# Nanobody variants against a DUF5319 protein

The target was a DUF5319 domain-containing protein from Umezawaea.

Target sequence: MAEPEEDHEHPELGDEERAELVGDLSDLAVYQALLEPGGVRGIVVDCGECEEPHFHDWALLRASLEQLLHDGRMRPHEPAYDPDPSSYVTWEYCRGYADGVTASEEAR

Starting nanobody: QVQLVETGGGLVQPGGSLRLSCTASGYNIFIASNNWVRQAPGKGLEWLSGIGGILKSKYYVDSVKGRFTISRDNAKNTLYLQMNSLQPDDTAVYFCARSGSRRPGGDFDYWGQGTQVTVSS

Predicted complex (target, then binder):
């Protein structure tokens, strides 16, 4: 199969997109700090491409997002090997947990 | 420079299926929040489904849960809506729309031109 194409043609990350990723990395660090001590190993995502859950350990997910921020390329991710689904939570779960902690601290 | 182009509309019989596509340019679909919205004849806009960034969930309005599935192909920068069990009241112009980066379902800043779906015998 002949494929003389160059992949420089895909969109680079714009400033707004970079800011979104920086915000996600900041949030991820908070979520890990709050939830990992309780046994949560990472984030589960419903994959938009294959429609199966993907389980992402905290450190590997952070590294993947940092690489995306650095080079602008969405890399294929291998799911966690043989994950225990009960050890993973959705992004939205993390957001609600962190918001709950913040609200409790402000009520003091 | 942001463009959204819908394709895949057409005429289908009740009970039938269609898959709509929305190809995006000028931004990366896997980072932004993207949505399907429809407008039936003489009616207002109805949000149907959205998918957030790479870490975020899919959402559906109750009336389409179980019948419609949102998905995307990041390599093609393309959003999809698989529509099953279509009925005459699904007849509408279907739009894809980008929302604010944090959540699907509101504050749409870019729209496609729409694609007509007609469900009739």
């Amino acid at each position: 199969m002949a494929e003389p194409e160059e992949d420089h043609e895909h969109p680079e990350l714009g400033d707004e997109e970079r800011a979104e990723l920086v915000g996600d990395l900041s949030d991820l660090a908070v979520y890990q700090a709050l939830l990992e001590p309780g046994g949560v190993r990472g984030i589960v995502v419903d994959c938009g491409e294959c429609e199966e859950p993907h389980f992402h350990d905290w450190a590997l997910l952070r590294a993947s997002l940092e690489q995306l921020l650095h080079d602008g390329r969405m890399r294929p991710h291998e799911p966690a090997y043989d994950p225990d689904p009960s050890s993973y939570v959705t992004w939205e779960y993390c957001r609600g947990y962190a918001d709950g902690v913040t609200a409790s601290e402000e009520a003091r | 420079q942001v463009q959204l182009v819908e394709t895949g509309g057409g005429l289908v019989q009740p009970g039938g299926s269609l898959r709509l596509s929305c190809t995006a340019s000028g931004y990366n679909i896997f980072i932004a929040s993207n949505n399907w919205v429809r407008q039936a004849p003489g009616k207002g806009l109805e949000w149907l489904s959205g998918i957030g960034g790479i870490l975020k969930s899919k959402y559906y309005v109750d009336s389409v849960k179980g019948r419609f599935t949102i998905s995307r192909d990041n390599a093609k920068n393309t959003l999809y809506l698989q529509m099953n069990s279509l009925q005459p009241d699904d007849t509408a112009v279907y739009f894809c729309a980008r929302s604010g980066s944090r959540r699907p379902g509101g504050d749409f800043d870019y729209w496609g031109q729409g694609t007509q779906v007609t469900v009739s015998s």

The largely helical site on the target combined acidic residues (Glu17, Glu20, Asp24, Asp27, Glu92) with hydrophobic ones (Leu21, Leu61, Leu65, Leu68, Met74, Trp91). Numbering is sequential along each chain and follows no antibody scheme. All structures and effects on binding were computed, and none was measured in an experiment.

## Trial 1: Ile31Arg

In the starting nanobody, the first working design, Ile31 of CDR1 packed against target Leu13, Glu17, Glu20 and Leu21. With arginine there, predicted affinity fell sharply, and no reliable complex emerged. Despite the nearby glutamates, a long, charged side chain probably fitted poorly against the leucines.

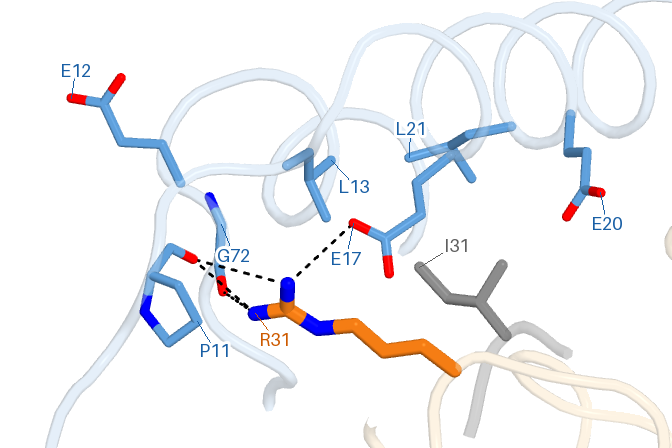
Ile31Arg, with the old side chain gray, the new one orange and target residues, including Leu13, Glu17, Glu20 and Leu21, blue. In every panel, a dashed line is a polar contact in that particular model; the text follows the consensus of the predictions, so the two can differ.

## Trial 2: Asn28Asp and Ile31Val

Asn28 in CDR1, hydrogen-bonded to target Glu17, became aspartate, while the packed Ile31 was shortened to valine. Predicted affinity fell steeply, leaving the binding mode uncertain. Repulsion from Glu17, reduced packing or both may have been responsible.

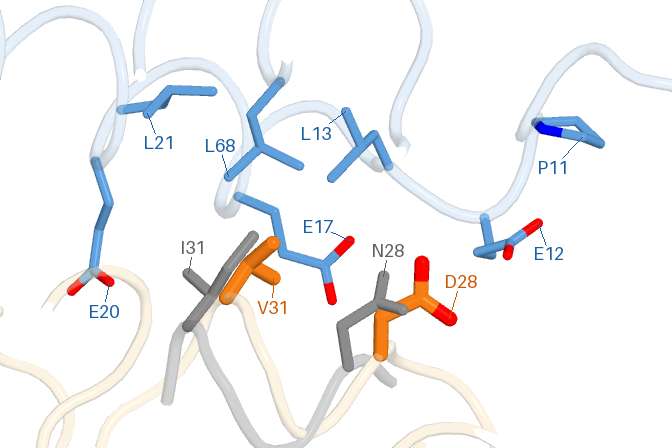
Asn28Asp and Ile31Val near target Leu13, Glu17, Glu20 and Leu21.

## Trial 3: Tyr27His and Leu55Ala

Tyr27 in CDR1 grazed target Glu17, and Leu55 in CDR2 lay against target Asp24, Leu61 and Trp91. With histidine and alanine in their places, predicted affinity rose, and both mutations entered the working design.

His27 remained marginal, Ala55 kept only the Leu61 contact, and binder Lys58 now met target Asp46. A smaller residue 55 may have let CDR2 settle better, although the two mutations were not separated.

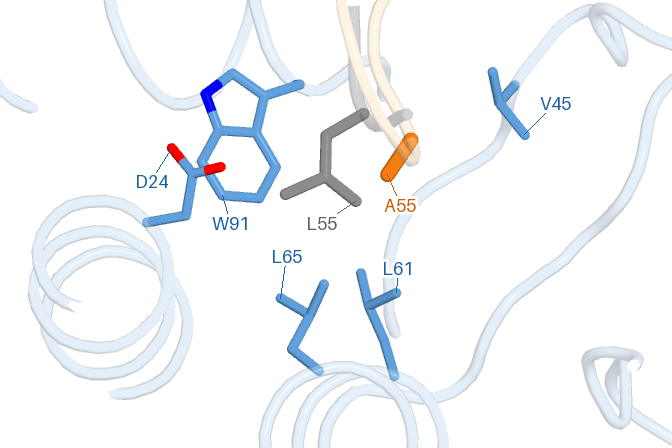
Leu55Ala among target Asp24, Leu61, Leu65 and Trp91.

## Trial 4: Ile51Gln

Ile51 in CDR2 only brushed target Gly48. Glutamine brought a large fall in predicted affinity, and the nanobody could not be placed reliably. So slight a contact did not explain this; the isoleucine may have supported the loop from within.

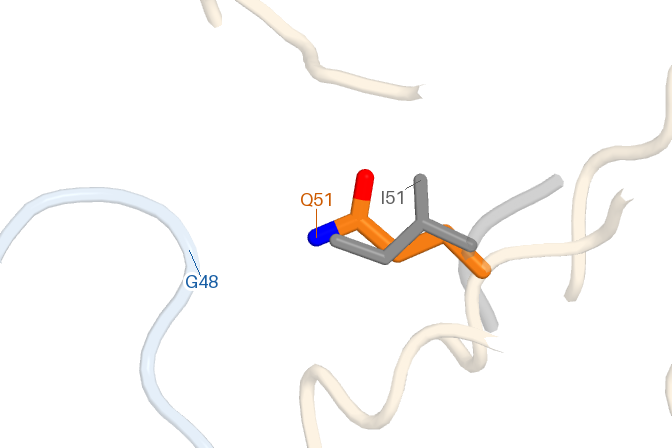
Ile51Gln beside target Gly48.

## Trial 5: Ala55Leu and Ser57Thr

Ala55, touching target Leu61, returned to leucine, and Ser57, hydrogen-bonded to target Glu92, became threonine. Predicted affinity fell far below that of the working design, with no dependable structure. Leucine had been accommodated in the starting design, so threonine's extra methyl group may have disturbed the bonds to Glu92, though its effect was not isolated.

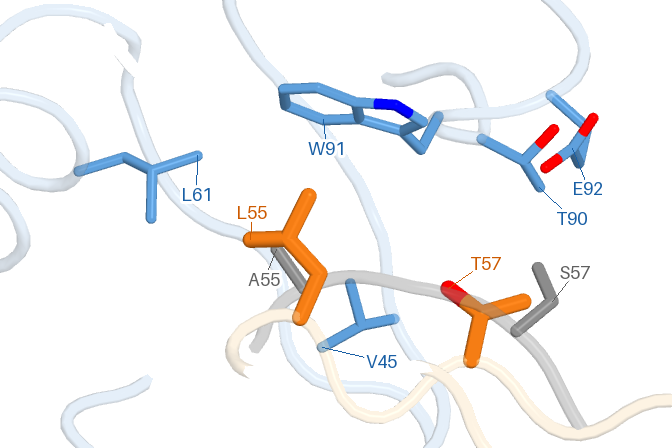
Ala55Leu and Ser57Thr with target Leu61, Trp91 and Glu92.

## Trial 6: Lys56Gly

Lys56 in CDR2 formed a salt bridge with target Asp24 and rested against Trp91. When its side chain was removed, predicted affinity fell heavily and the complex became uncertain. Glycine offers neither charge nor a hydrocarbon stem, and may also have loosened the loop.

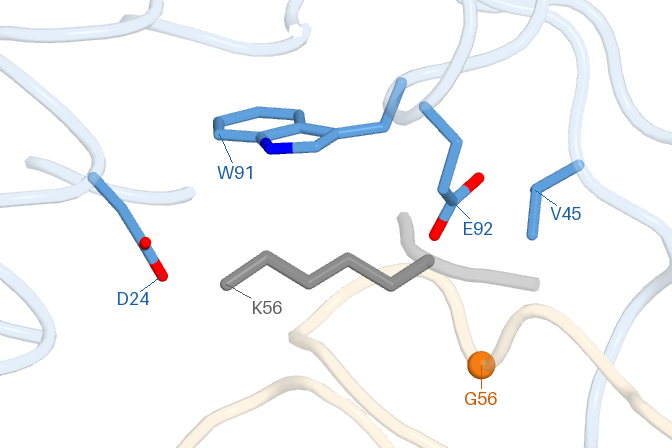
Lys56Gly laid onto the earlier design's pose, near target Asp24 and Trp91.

## Trial 7: His27Tyr and Lys56Gly

His27, at the fringe of target Glu17, reverted to tyrosine, while glycine again replaced the lysine that engaged target Asp24 and Trp91. The fall in predicted affinity was again large, with no trustworthy placement. Tyrosine evidently could not compensate for the missing lysine.

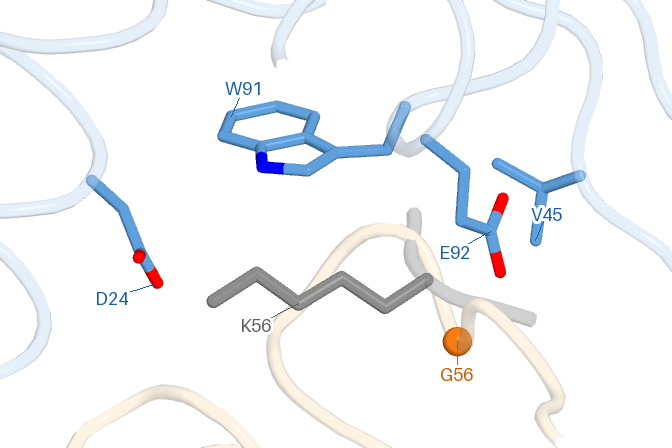
Lys56Gly with target Asp24, Val45, Trp91 and Glu92.

## Trial 8: Ser57Lys

Lysine replaced Ser57, a CDR2 hydrogen-bond partner of target Glu92. Predicted affinity fell markedly, and new contacts could not be assigned. An opposite charge was not enough: together with the threonine variant, this suggested a need for a small polar side chain.

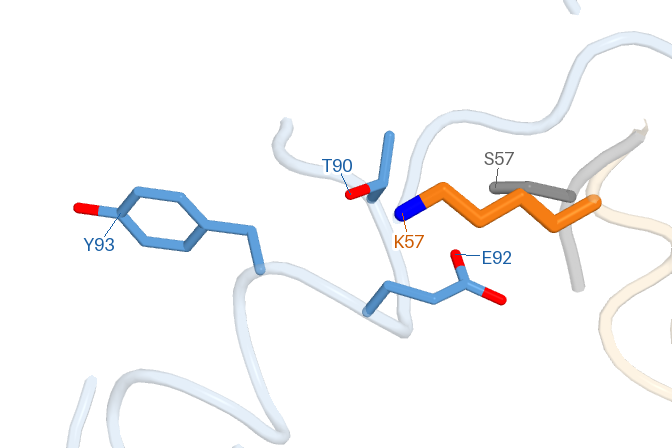
Ser57Lys overlaid on the earlier design's pose, beside target Thr90, Glu92 and Tyr93.

## Trial 9: Gly26Asn

Gly26 in CDR1 had no persistent contact with the target. Asparagine left predicted affinity essentially unchanged and was not kept. It just reached target Pro11, probably too peripheral a contact to matter.

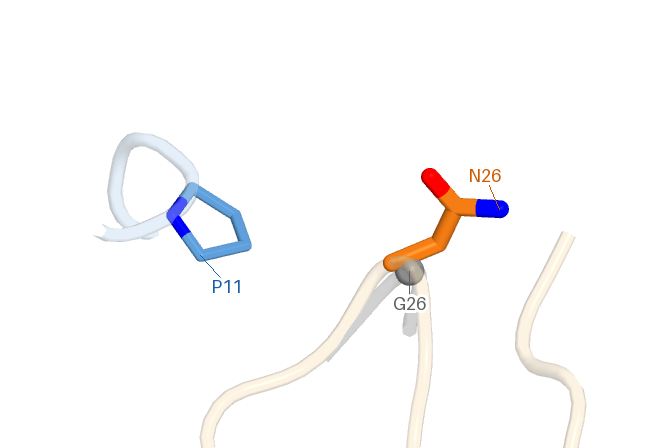
Gly26Asn near target Pro11.

## Trial 10: Ile31His and Lys56Tyr

Aromatic residues replaced Ile31, which lay against target Glu17, Glu20 and Leu21, and Lys56, the partner of target Asp24 and Trp91. Predicted affinity fell sharply, without a credible complex. Histidine may have fitted the isoleucine's space poorly, and tyrosine could not form the salt bridge; either might have sufficed.

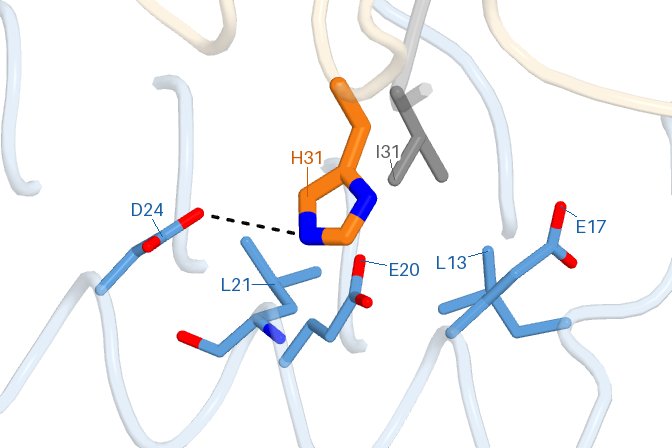
Ile31His among target Glu17, Glu20, Leu21 and Asp24.

## Trial 11: Lys56Val

Valine put a short hydrophobic side chain where Lys56 had met target Asp24 and Trp91. A steep fall in predicted affinity followed, and the binding geometry was unresolved. Every replacement tried here had removed both reach and positive charge, which pointed to the salt bridge as important.

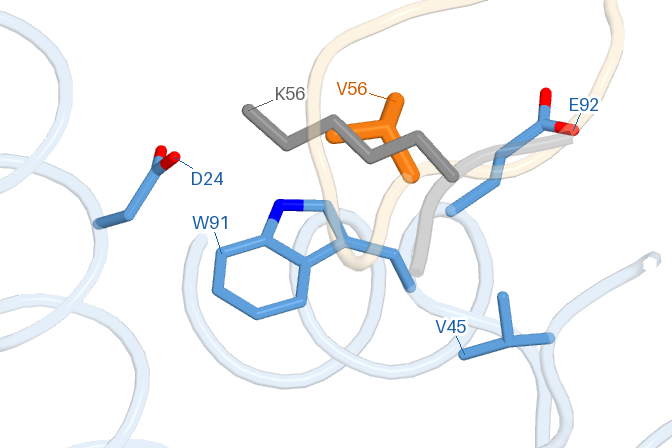
Lys56Val facing target Asp24 and Trp91.

## Trial 12: His27Tyr and Asn28Leu

His27, lightly touching target Glu17, became tyrosine, and Asn28, hydrogen-bonded to the same glutamate, became leucine. Predicted affinity fell a long way, and no clear interface formed in the model. Since the starting design had tolerated Tyr27, the loss of the polar side chain at 28 was the likelier cause.

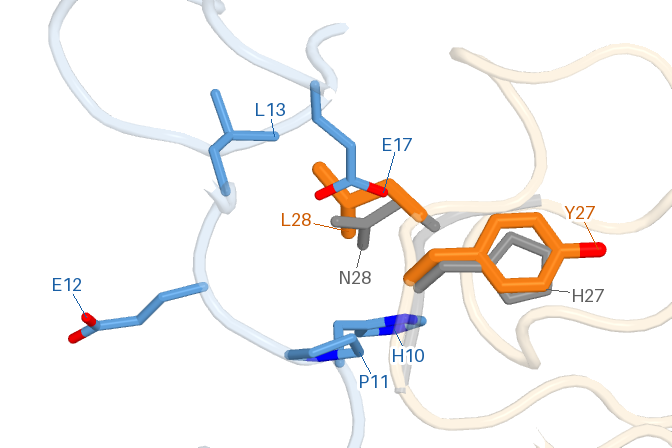
His27Tyr and Asn28Leu superposed on the earlier design's pose, near target Leu13 and Glu17.

## Trial 13: Ala32Ile

Ala32 in CDR1 made no lasting contact with the target. Predicted affinity rose with isoleucine, which joined His27 and Ala55 in the working design.

Ile32 packed against target Glu16, Glu17 and Glu20. Binder Ile31 also reached target Leu68, and Lys56 gained a salt bridge to target Glu20. The larger side chain probably filled a gap along the helix, where the glutamates' methylene groups offer nonpolar surface.

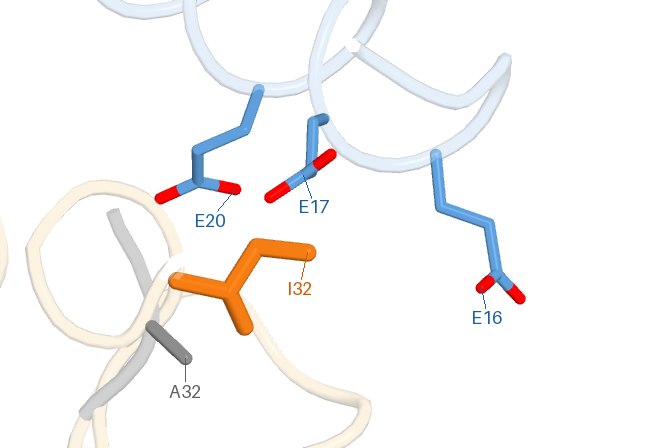
Ala32Ile alongside target Glu16, Glu17 and Glu20.

## Trial 14: Phe30Leu and Ile32Val

Two CDR1 side chains were made smaller: Phe30, which rested on target Leu68 and Met74, and Ile32, which lay along target Glu16, Glu17 and Glu20. Predicted affinity fell greatly, and the nanobody's position became doubtful. Both replacements were still hydrophobic, so size or shape probably mattered at one or both positions.

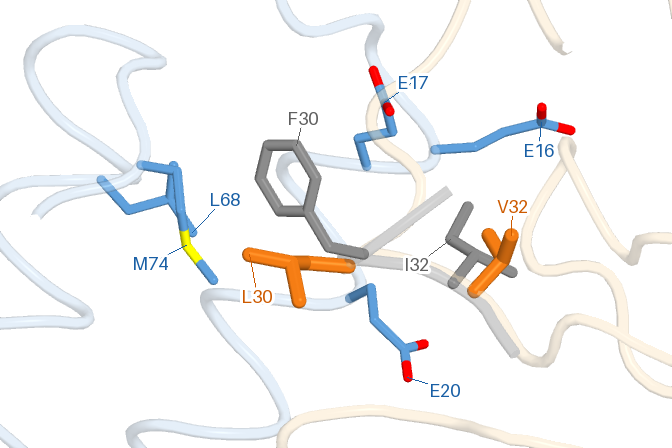
Phe30Leu and Ile32Val laid onto the earlier design's pose, with target Glu16, Glu17, Glu20, Leu68 and Met74.

## Trial 15: Ala55Val and Arg102Lys

Ala55 touched target Leu61, while Arg102 in CDR3 formed salt bridges with target Glu20, Asp24 and Asp27 and lay against Gly23. With valine and lysine substituted, predicted affinity fell, and neither was kept.

Val55 contacted target Leu61, Leu65 and Trp91, but Lys102 had no stable partner, and Ile32 lost its packing against target Glu20. Arginine's broad guanidinium group can span several carboxylates, and its loss plausibly outweighed the added packing. Crowding by valine could not be excluded.

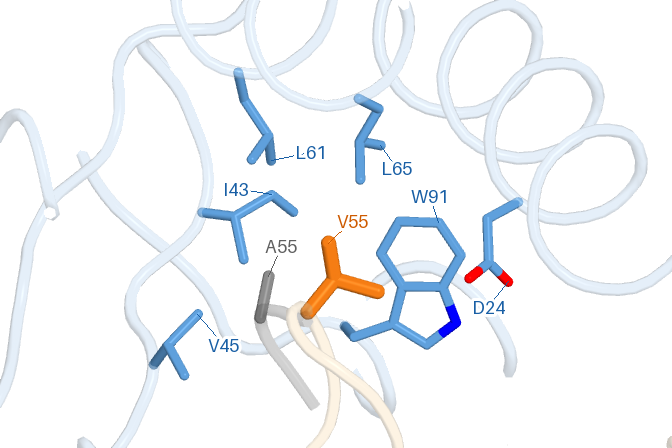
Ala55Val among target Leu61, Leu65 and Trp91.

## Trial 16: Ile29Val

Ile29 in CDR1 did not consistently touch the target. Predicted affinity held about level with valine, so the working design retained isoleucine. Val29 likewise stayed off the target, and a new contact between binder Ala55 and target Trp91 brought no evident benefit.

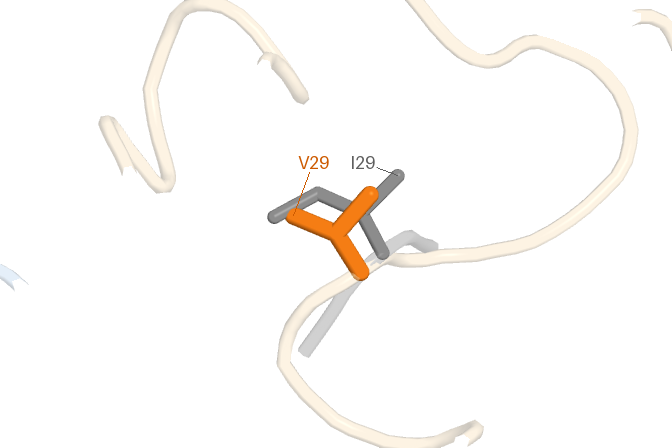
Ile29Val, with no target residue close enough to be drawn.

## Trial 17: His27Tyr and Asn28Arg

Tyrosine replaced His27, which skimmed target Glu17, and arginine replaced Asn28, that glutamate's hydrogen-bond partner. Predicted affinity rose, and both mutations were carried forward.

Tyr27 packed against Glu17, while Arg28 kept the backbone hydrogen bond, added a salt bridge to Glu17 and touched target Leu13. In CDR3, Arg102 gained a hydrogen bond to the backbone of target Gly23 but lost its Glu20 salt bridge, and Pro104 met target Arg95. Ser57 retained only its backbone hydrogen bond with target Glu92. Tyr27 had also been present with Asp28 and Leu28, so charge pairing by arginine was a plausible explanation, although those backgrounds differed.

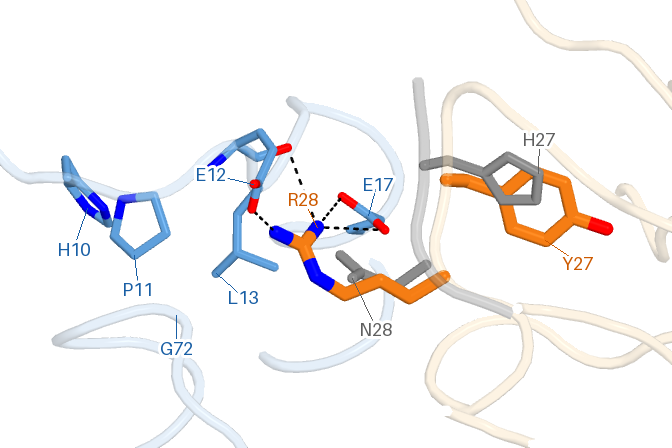
His27Tyr and Asn28Arg near target Pro11, Leu13 and Glu17.

## The resulting design

The best design came from trial 17 and differed from the start by Asn28Arg, Ala32Ile and Leu55Ala, with position 27 back to tyrosine. Its predicted affinity was far above that of the starting nanobody, and its interface was modelled with confidence.

Final sequence: QVQLVETGGGLVQPGGSLRLSCTASGYRIFIISNNWVRQAPGKGLEWLSGIGGIAKSKYYVDSVKGRFTISRDNAKNTLYLQMNSLQPDDTAVYFCARSGSRRPGGDFDYWGQGTQVTVSS

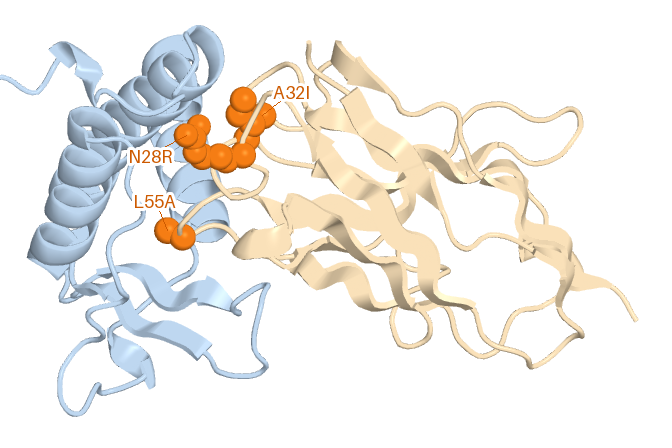
The whole final complex, with the target pale blue, the binder pale orange and side chains that differ from the start as orange spheres.

## What this target wants from a binder

The predictions favored long, positive side chains facing the target's acidic helix: binder Arg28 at Glu17, Lys56 at Glu20 and Asp24, and Arg102 at Asp24 and Asp27. They also favored substantial hydrophobic residues in CDR1, with Phe30 on target Leu68 and Met74, Ile31 against Leu21, and Ile32 along the glutamate stems. In CDR2, the best variants kept small residues, with Ala55 by target Leu61 and Ser57 by target Glu92. Binder positions 26 and 29 were indifferent to the mutations tried.

The predictions argued against neutral replacements for Lys56 and against glutamine at 51. Less directly, paired mutations argued against aspartate or leucine at 28, lysine at 102, and shrinking 30 and 32 together. Even on this acidic target, positive charge was favored only in particular places, and was strongly disfavored at binder positions 31 and 57.